Mutating a minibinder against Psittacicella 8-oxo-dGTP diphosphatase

The starting design was a three-helix minibinder of 66 residues that lay with its first helix against 8-oxo-dGTP diphosphatase from Psittacicella. However plausible they look, the structures and binding effects here were all computed, not measured.

Target sequence: MEGLPQKLENIFTNSSLSQSATSLEEQHINVVDGANPFLSQEELDNIPDHQIRHVVCGVIFNEYGQVLVSRRRAGVEYANSLEFPGGKVEHHETHEQALLREFEEEVGITVANFKPIYDQRVNGSSEPFHIYFYLIKDFFGQPYGAEGQDVFWLNVDEIDYNRFPPATQLLIQNFILTNEYLNDIYRR

Starting binder: SEREEDMLIFARVPGAAMLRKLLEKYGPSDPPKIKRELREALIKGGFANQADKAVELTYTALVEDQ

Structure prediction before any mutation:
Amino acid sequence: MEGLPQKLENIFTNSSLSQSATSLEEQHINVVDGANPFLSQEELDNIPDHQIRHVVCGVIFNEYGQVLVSRRRAGVEYANSLEFPGGKVEHHETHEQALLREFEEEVGITVANFKPIYDQRVNGSSEPFHIYFYLIKDFFGQPYGAEGQDVFWLNVDEIDYNRFPPATQLLIQNFILTNEYLNDIYRR
Amino acid sequence: SEREEDMLIFARVPGAAMLRKLLEKYGPSDPPKIKRELREALIKGGFANQADKAVELTYTALVEDQ
Repeated sequence: MEGLPQKLENIFTNSSLSQSATSLEEQHINVVDGANPFLSQEELDNIPDHQIRHVVCGVIFNEYGQVLVSRRRAGVEYANSLEFPGGKVEHHETHEQALLREFEEEVGITVANFKPIYDQRVNGSSEPFHIYFYLIKDFFGQPYGAEGQDVFWLNVDEIDYNRFPPATQLLIQNFILTNEYLNDIYRR
Repeated sequence: SEREEDMLIFARVPGAAMLRKLLEKYGPSDPPKIKRELREALIKGGFANQADKAVELTYTALVEDQ
């Protein structure tokens, strides 16, 4: 029953996802097309696991069908840039340990009952990386910007996909809004 | 099952978005009509197995728990 990852694989084409690991403005400024090689998906998939950076991100929905997002505040403005909370997996931790730590550090909550739902390898601004998206089914505490970022619940029908990195756009389109009929209704 | 529960979580997301549009278009005065329209949209969207439950959970959260 794995049609969603296959569909996302067929659509994916760019390298901006490194923005999810640090400030989007910093990542955006540092992304220069001539400085970041275009690896094909086959080339990305052939990188040994121990030679590629691992990143985790978490997706939380509430009972109102809203999704938790963050926007980092910085001096150079990239208004409307959004991300799912997360970050780099450190050498001494598992992906799940990294997810727990990142949500405590960035969002101020303890997450629980989570599972991987999608992963992909992408060209980053300075290096390729492998990003893992987790569905988080439970959490404790009230989300807030524990590192000074804006954190808020976003209605999915108000999502401007251009405010997210392209790999995250594909996740939203093909996994969160998974039917063609609803996509037609919400295409504006 | 866990898969069925996960699919229900996902069904509530487009369900919430669709319910908001239906309420904006028709108003709240005919709940059975709103629920039928939402159910139909969810079935067409590939959530036939989750539609009945997703309609009730979504309607309760967005309308009745206000």

Along helix 1, binder Glu2 and Asp6 formed salt bridges with target Lys115 and Lys137. Binder Ile9, Phe10 and Val13 covered a hydrophobic patch around target Phe61, while binder Arg20 reached target Tyr64, Asn155 and Asp157. Binder Pro14, Met18, Lys21 and part of helix 2 met the target's C-terminal region, and Ala61 and Leu62 in helix 3 rested on target Tyr64.

Trial 1 made Leu62Phe in helix 3, and the modelled complex appeared less stable than the running best, here the starting design. Leucine had packed against target Tyr64, whereas the variant could not be placed reliably. A rigid ring may have fitted beside that tyrosine less easily than a branched aliphatic chain.

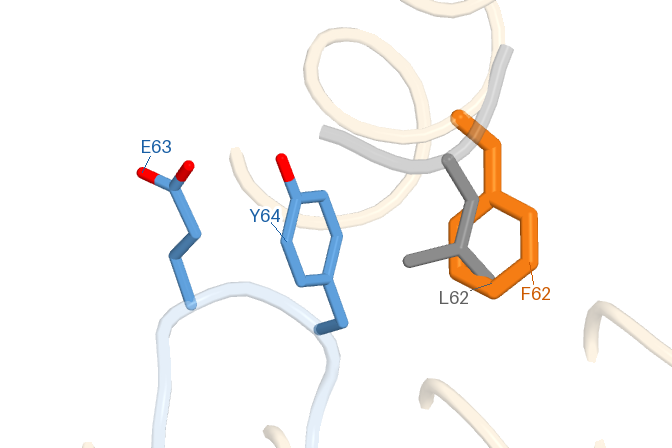
Leu62Phe overlaid on the earlier pose, with the old side chain gray, the new one orange, and target Glu63 and Tyr64 blue. Each close-up shows one of several predicted models, with close polar atoms joined by dashes; the discussion ignores those that don't recur across predictions.

Trial 2 combined Pro32Glu in helix 2 with Glu64Asp in helix 3, and this binder was predicted to bind far more loosely. Neither original residue had a steady target contact, yet the variant had no dependable binding position. That suggested an indirect effect, perhaps on the binder's fold.

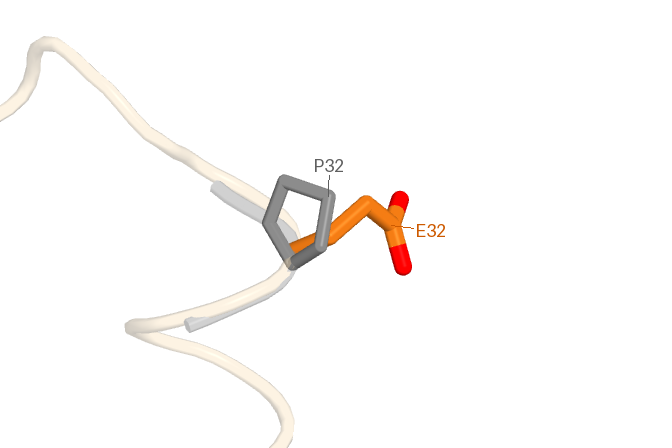
Pro32Glu overlaid on the earlier pose, with no target residue close enough to draw.

Trial 3 made Glu64Asp alone, and affinity was expected to hold steady. Neither acidic side chain engaged the target, and the starting design remained the running best. This pointed to Pro32Glu, alone or in combination, as the source of the previous loss, possibly because proline's constrained backbone helped shape helix 2.

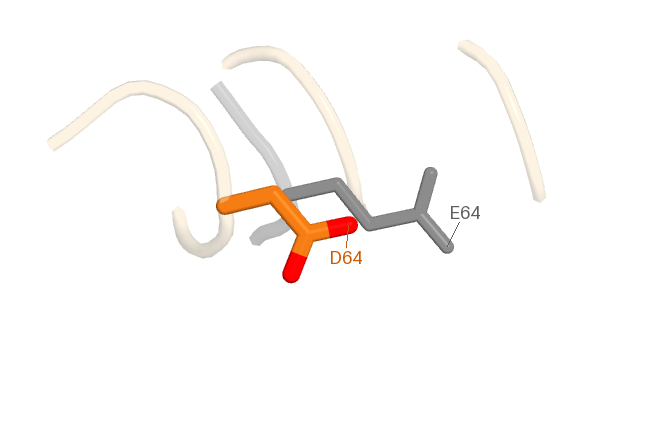
Glu64Asp, with no target residue near enough to show.

Trial 4 paired Pro14Phe in helix 1 with Pro28Val in a loop, and the prediction put it far ahead of the running best. Binder Pro14 had packed against target Leu182, while Phe14 only grazed target Leu177. Position 28 had no steady contact before or after. The binder shifted, bringing its Arg3 onto target Tyr186 and its Met7 and Phe10 onto target Leu182. Binder Lys44 left target Tyr181, and binder Gly45 lost its backbone hydrogen bond to target Asn179.

Proline cannot donate a backbone hydrogen bond, so removing it may have let helix 1 sit better, although neither mutation was tried alone. Both were carried forward.

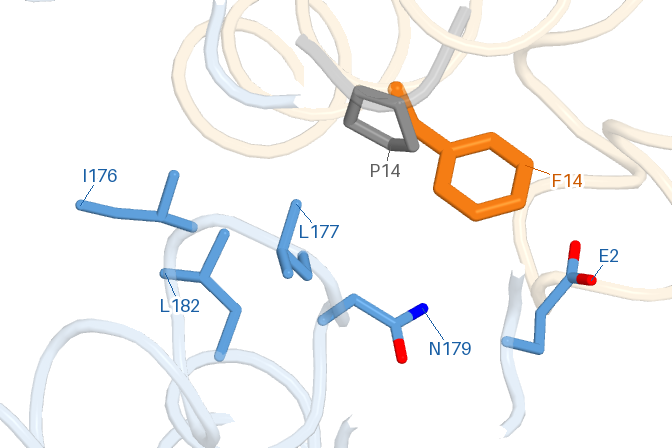
Pro14Phe, with target residues including Ile176, Leu177, Asn179 and Leu182.

Trial 5 put Phe47Ser in a binder loop, and the computed complex appeared far less stable. In the running best, Phe47 lay against target Asn179, but the serine variant found no convincing placement. A small polar side chain probably could not replace the ring's packing, against the target or within the binder.

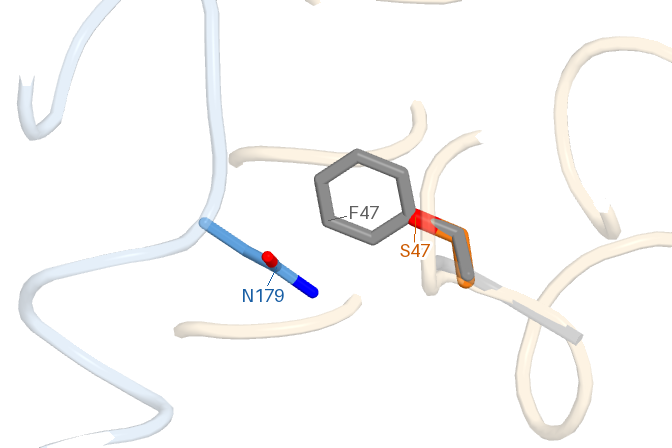
Phe47Ser overlaid on the earlier pose, beside target Asn179.

With Lys21Leu in helix 1, trial 6 was predicted to bind more loosely. The lysine had only brushed target Asp157, whereas leucine packed against target Pro5 and Leu8. The binder moved, however, and its Arg20 lost a hydrogen bond to the backbone of target Gly65. The new hydrophobic contact may have drawn it out of a better alignment.

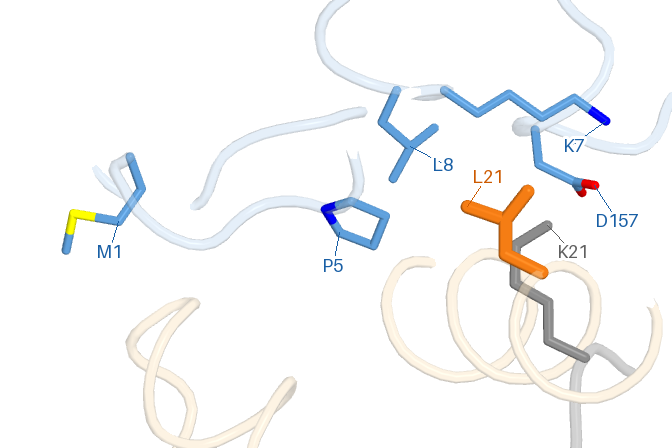
Lys21Leu, with target residues including Pro5, Leu8 and Asp157.

Trial 7 introduced Gly15Ala in helix 1, and affinity was expected to rise. Neither residue touched the target steadily, and as the pose shifted, binder Phe47 lost its contact with target Asn179, so the contacts did not explain the gain. Alanine favors a helix more than flexible glycine does and may have steadied the main binding helix. The mutation joined the running best.

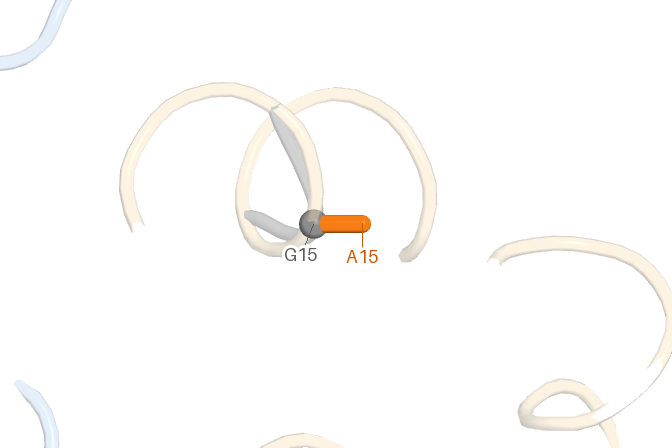
Gly15Ala, with the old binder overlaid on the new pose and no target residue close enough to draw.

Trial 8 made Met18Trp and Arg20Phe in helix 1, and was predicted to come out far behind the running best. Binder Met18 no longer had a steady contact, but Arg20 hydrogen-bonded to target Asn155 and the backbone of target Tyr64 and Gly65, and formed a salt bridge with target Asp157. Phenylalanine could supply none of that polar chemistry, and the variant had no reliable pose. Losing arginine was the likelier cause, though the bulky tryptophan could have contributed.

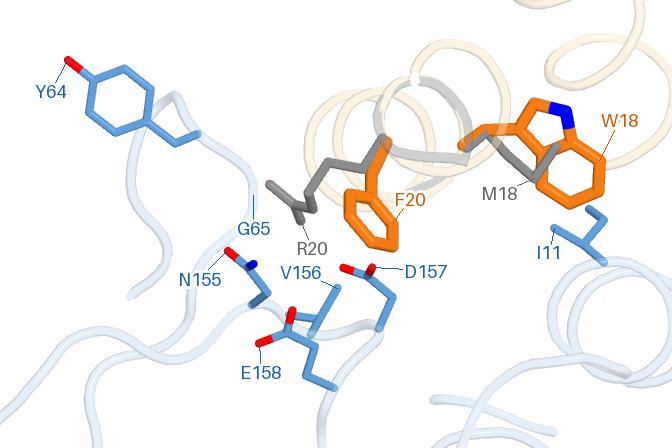
Met18Trp and Arg20Phe overlaid on the earlier pose, near target Tyr64, Gly65, Asn155 and Asp157.

Carrying Ala17Leu in helix 1, the modelled complex in trial 9 appeared far less stable. Both side chains packed against target Asp157. Binder Ile9 gained contact with target Phe61 and binder Arg12 hydrogen-bonded to the backbone of target Glu63, but binder Arg20 lost its bond to target Gly65. A larger nonpolar group beside the aspartate may have crowded the arginine's polar site.

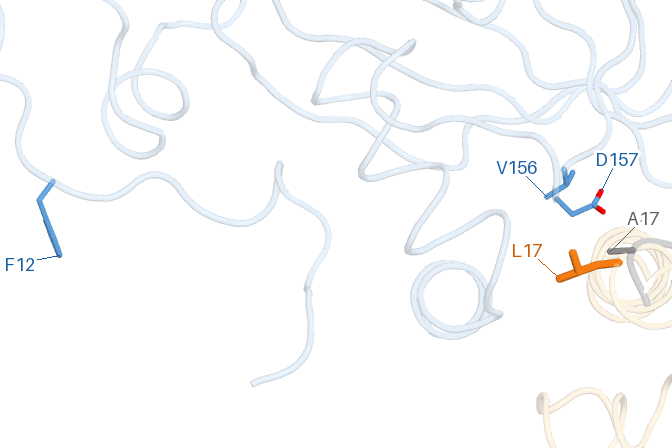
Ala17Leu, with target Phe12, Val156 and Asp157.

Trial 10 combined Arg3Val in helix 1 with Leu62Phe in helix 3, and binding was predicted to loosen. By then binder position 3 had no steady contact, and valine added none. Phe62 still met target Tyr64, but binder Ala61 lost its hold on that ring. This agreed with trial 1, although valine's poor helix propensity might also have mattered.

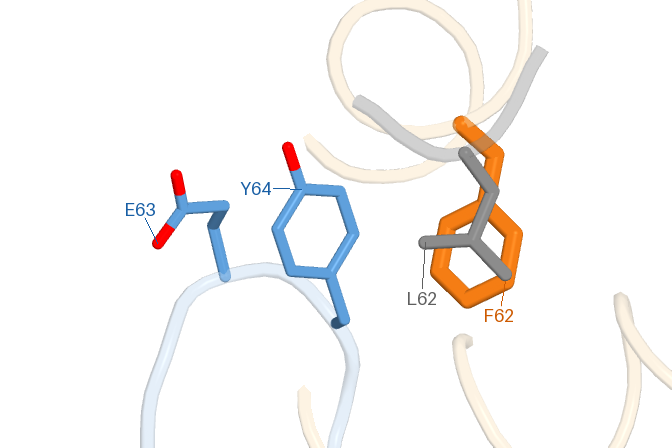
Leu62Phe, beside target Glu63 and Tyr64.

Trial 11 paired Ala17Gly in helix 1 with Phe47Arg in the loop, and affinity was expected to fall. Glycine kept only a trace of alanine's contact with target Asp157, while Arg47 reached target Asn179, which Phe47 had left. The pose shifted, and binder Arg20 lost its hydrogen bond to target Asn155. Glycine may have cost both packing and helix stability, but the mutations' effects could not be separated.

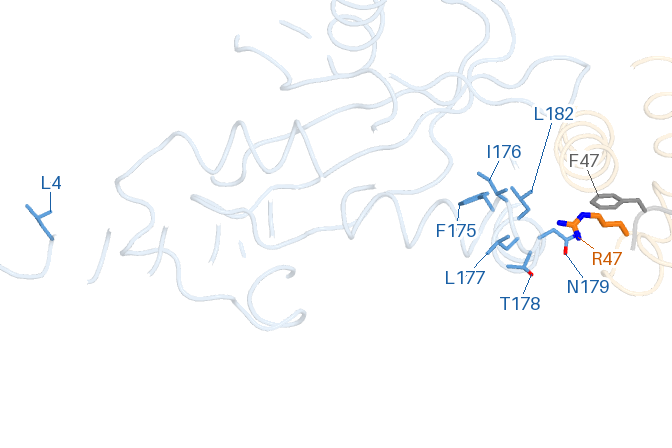
Phe47Arg, with target residues including Phe175, Asn179 and Leu182.

Trial 12 placed Val13Tyr and Ala16Phe in helix 1, and the prediction left it far behind the running best. Binder Val13 had nestled against target Phe61 and Val156, while Ala16 skimmed target Tyr64 and Gly65. No trustworthy pose emerged for the variant, plausibly because this close-fitting face lacked room for one or both rings.

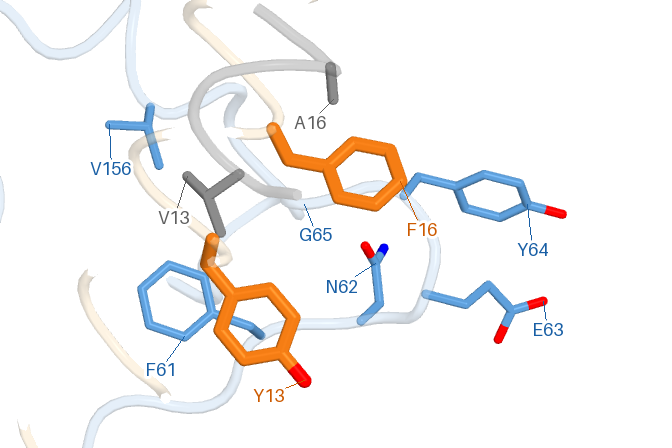
Val13Tyr and Ala16Phe, with target residues including Phe61, Tyr64, Gly65 and Val156.

With Arg20His in helix 1, the computed complex in trial 13 appeared far less stable. Arginine had bridged target Tyr64, Gly65, Asn155 and Asp157, whereas the histidine variant could not be positioned with confidence. Histidine is shorter and mostly neutral, so it probably lacked the reach and charge. As a single mutation, it tied the loss directly to position 20.

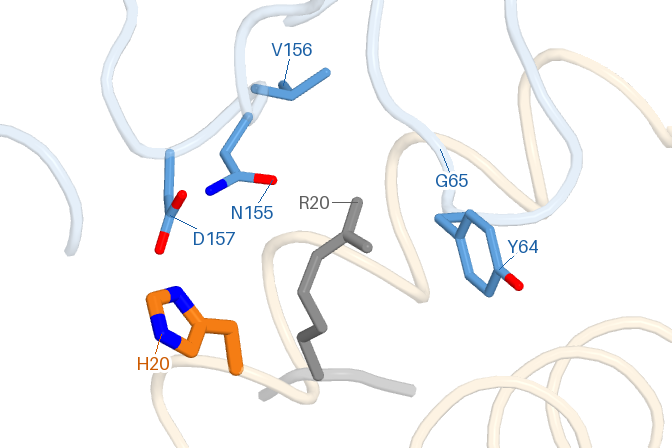
Arg20His, with target Tyr64, Gly65, Asn155, Val156 and Asp157.

Trial 14 made Arg20Ala in helix 1 and Ala61Glu in helix 3, and the binder was predicted to bind much more loosely. No clear binding mode remained. Alanine removed the arginine's hydrogen-bonding group and charge. Binder Ala61 had sat against target Glu63 and Tyr64, so a glutamate there may have added charge repulsion.

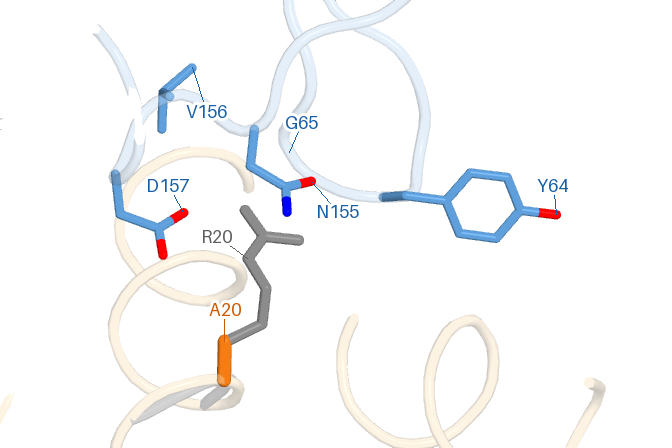
Arg20Ala overlaid on the earlier pose, near target Tyr64, Gly65, Asn155 and Asp157.

Trial 15 combined Arg20Thr and Lys21Ile in helix 1, and affinity was expected to fall sharply. Binder Lys21 had no steady contact to lose at this stage, but threonine was presumably too short to replace arginine between target Gly65 and Asp157. The variant's placement was uncertain. Adjacent beta-branched residues may also have weakened the helix.

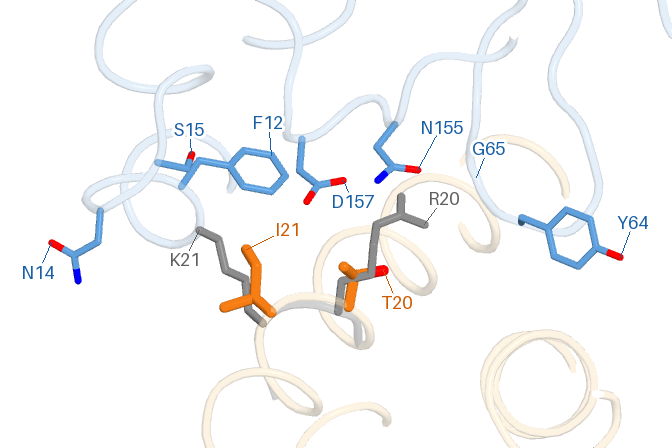
Arg20Thr and Lys21Ile overlaid on the earlier pose, near target Tyr64, Gly65, Asn155 and Asp157.

Trial 16 introduced Val13Pro in helix 1, and was predicted to come out behind the running best. Proline kept valine's contacts with target Phe61 and Val156 and added target Gly65, while binder Ile9 reached target Leu135. However, the pose shifted and binder Arg20 lost its hydrogen bond to target Gly65. Distortion of the helix probably outweighed the extra packing.

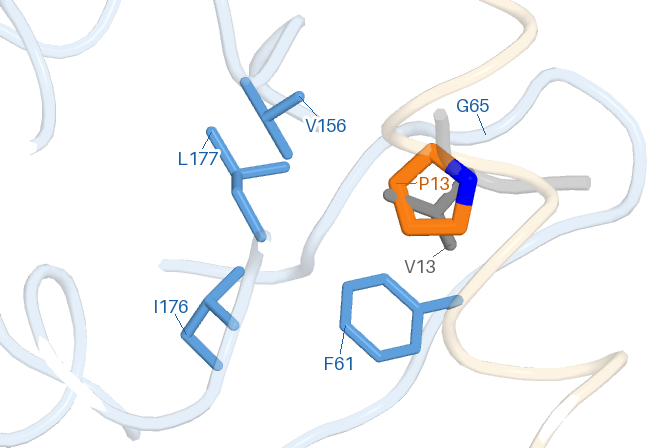
Val13Pro, with target residues including Phe61, Gly65 and Val156.

Carrying Glu2Asp in helix 1 and Lys44Glu in helix 2, the modelled complex in trial 17 appeared less stable. Asp2 retained the salt bridges to target Lys115 and Lys137, and binder position 44 had no steady contact either way, so the contacts left the loss unexplained. Aspartate's lower helix propensity or the charge reversal could have been responsible.

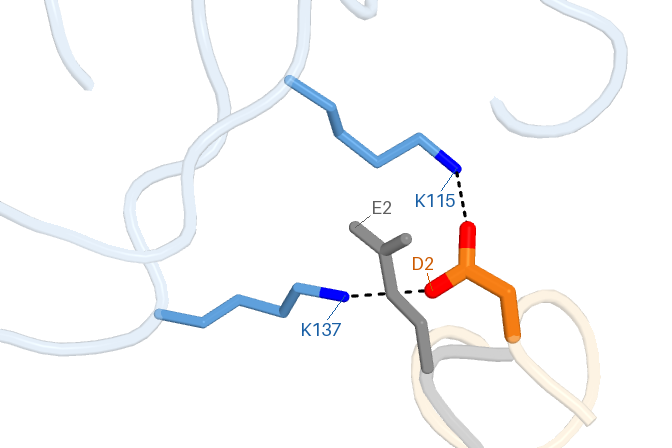
Glu2Asp, with target Lys115 and Lys137.

Trial 18 made Phe10Leu in helix 1, and the prediction was for looser binding. Phenylalanine had packed against target Phe61, Leu135 and Phe175, while leucine only brushed the target's Phe61 and Phe175. Although still hydrophobic, it seemed too small to cover this largely aromatic patch.

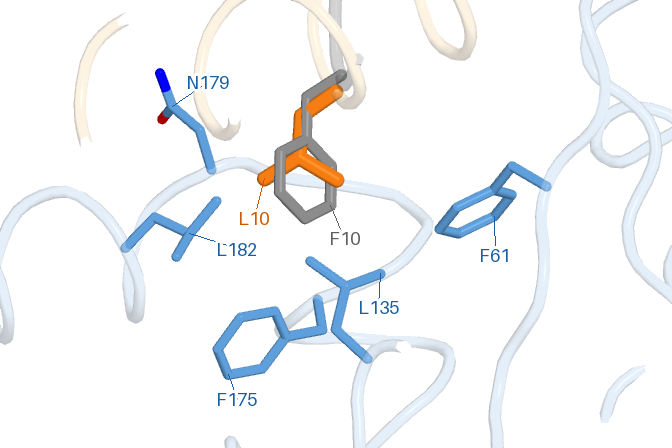
Phe10Leu, with target residues including Phe61, Leu135 and Phe175.

The best design overall came from trial 7 and carried Pro14Phe, Gly15Ala and Pro28Val. It was predicted to bind far better than the starting design, with a confidently modelled interface.

Final binder: SEREEDMLIFARVFAAAMLRKLLEKYGVSDPPKIKRELREALIKGGFANQADKAVELTYTALVEDQ

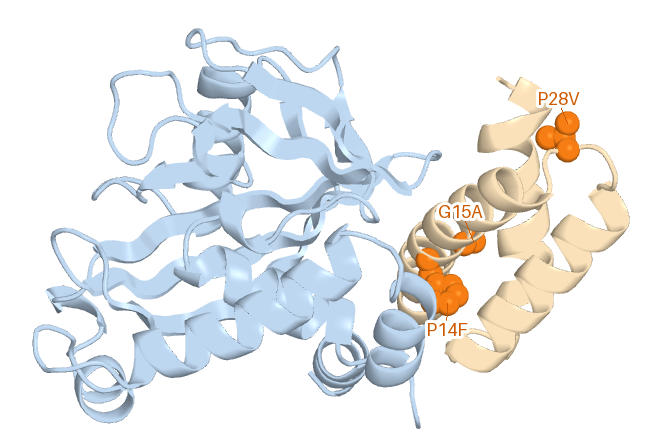
The final complex, with the target pale blue, the binder pale orange, and side chains that differ from the start as orange spheres.

For this target, the predictions favored a well-formed helix 1 with distinct chemistry along its length. Acidic binder Glu2 and Asp6 faced target Lys115 and Lys137. A large aromatic Phe10 and a compact Val13 covered the patch around target Phe61, flanked by binder Ile9 on target Lys137 and binder Arg12 on target Glu63. A small Ala17 then sat beside the long, positive Arg20, which linked the backbone of target Tyr64 and Gly65 to target Asn155 and Asp157. On helix 3, small Ala61 and aliphatic Leu62 suited target Tyr64.

The predictions disfavored every variant that replaced binder Arg20, along with bulk at position 17, rings at 13 and 16 together, proline at 13, leucine at 10 or 21, serine at 47 and phenylalanine at 62. Binder Pro32 also seemed worth keeping. Extra packing did not pay when Arg20 lost a hydrogen bond along the way. The predicted gains came from replacing particular prolines and a glycine with residues that hardly touched the target, probably by improving how the binder presented its interface.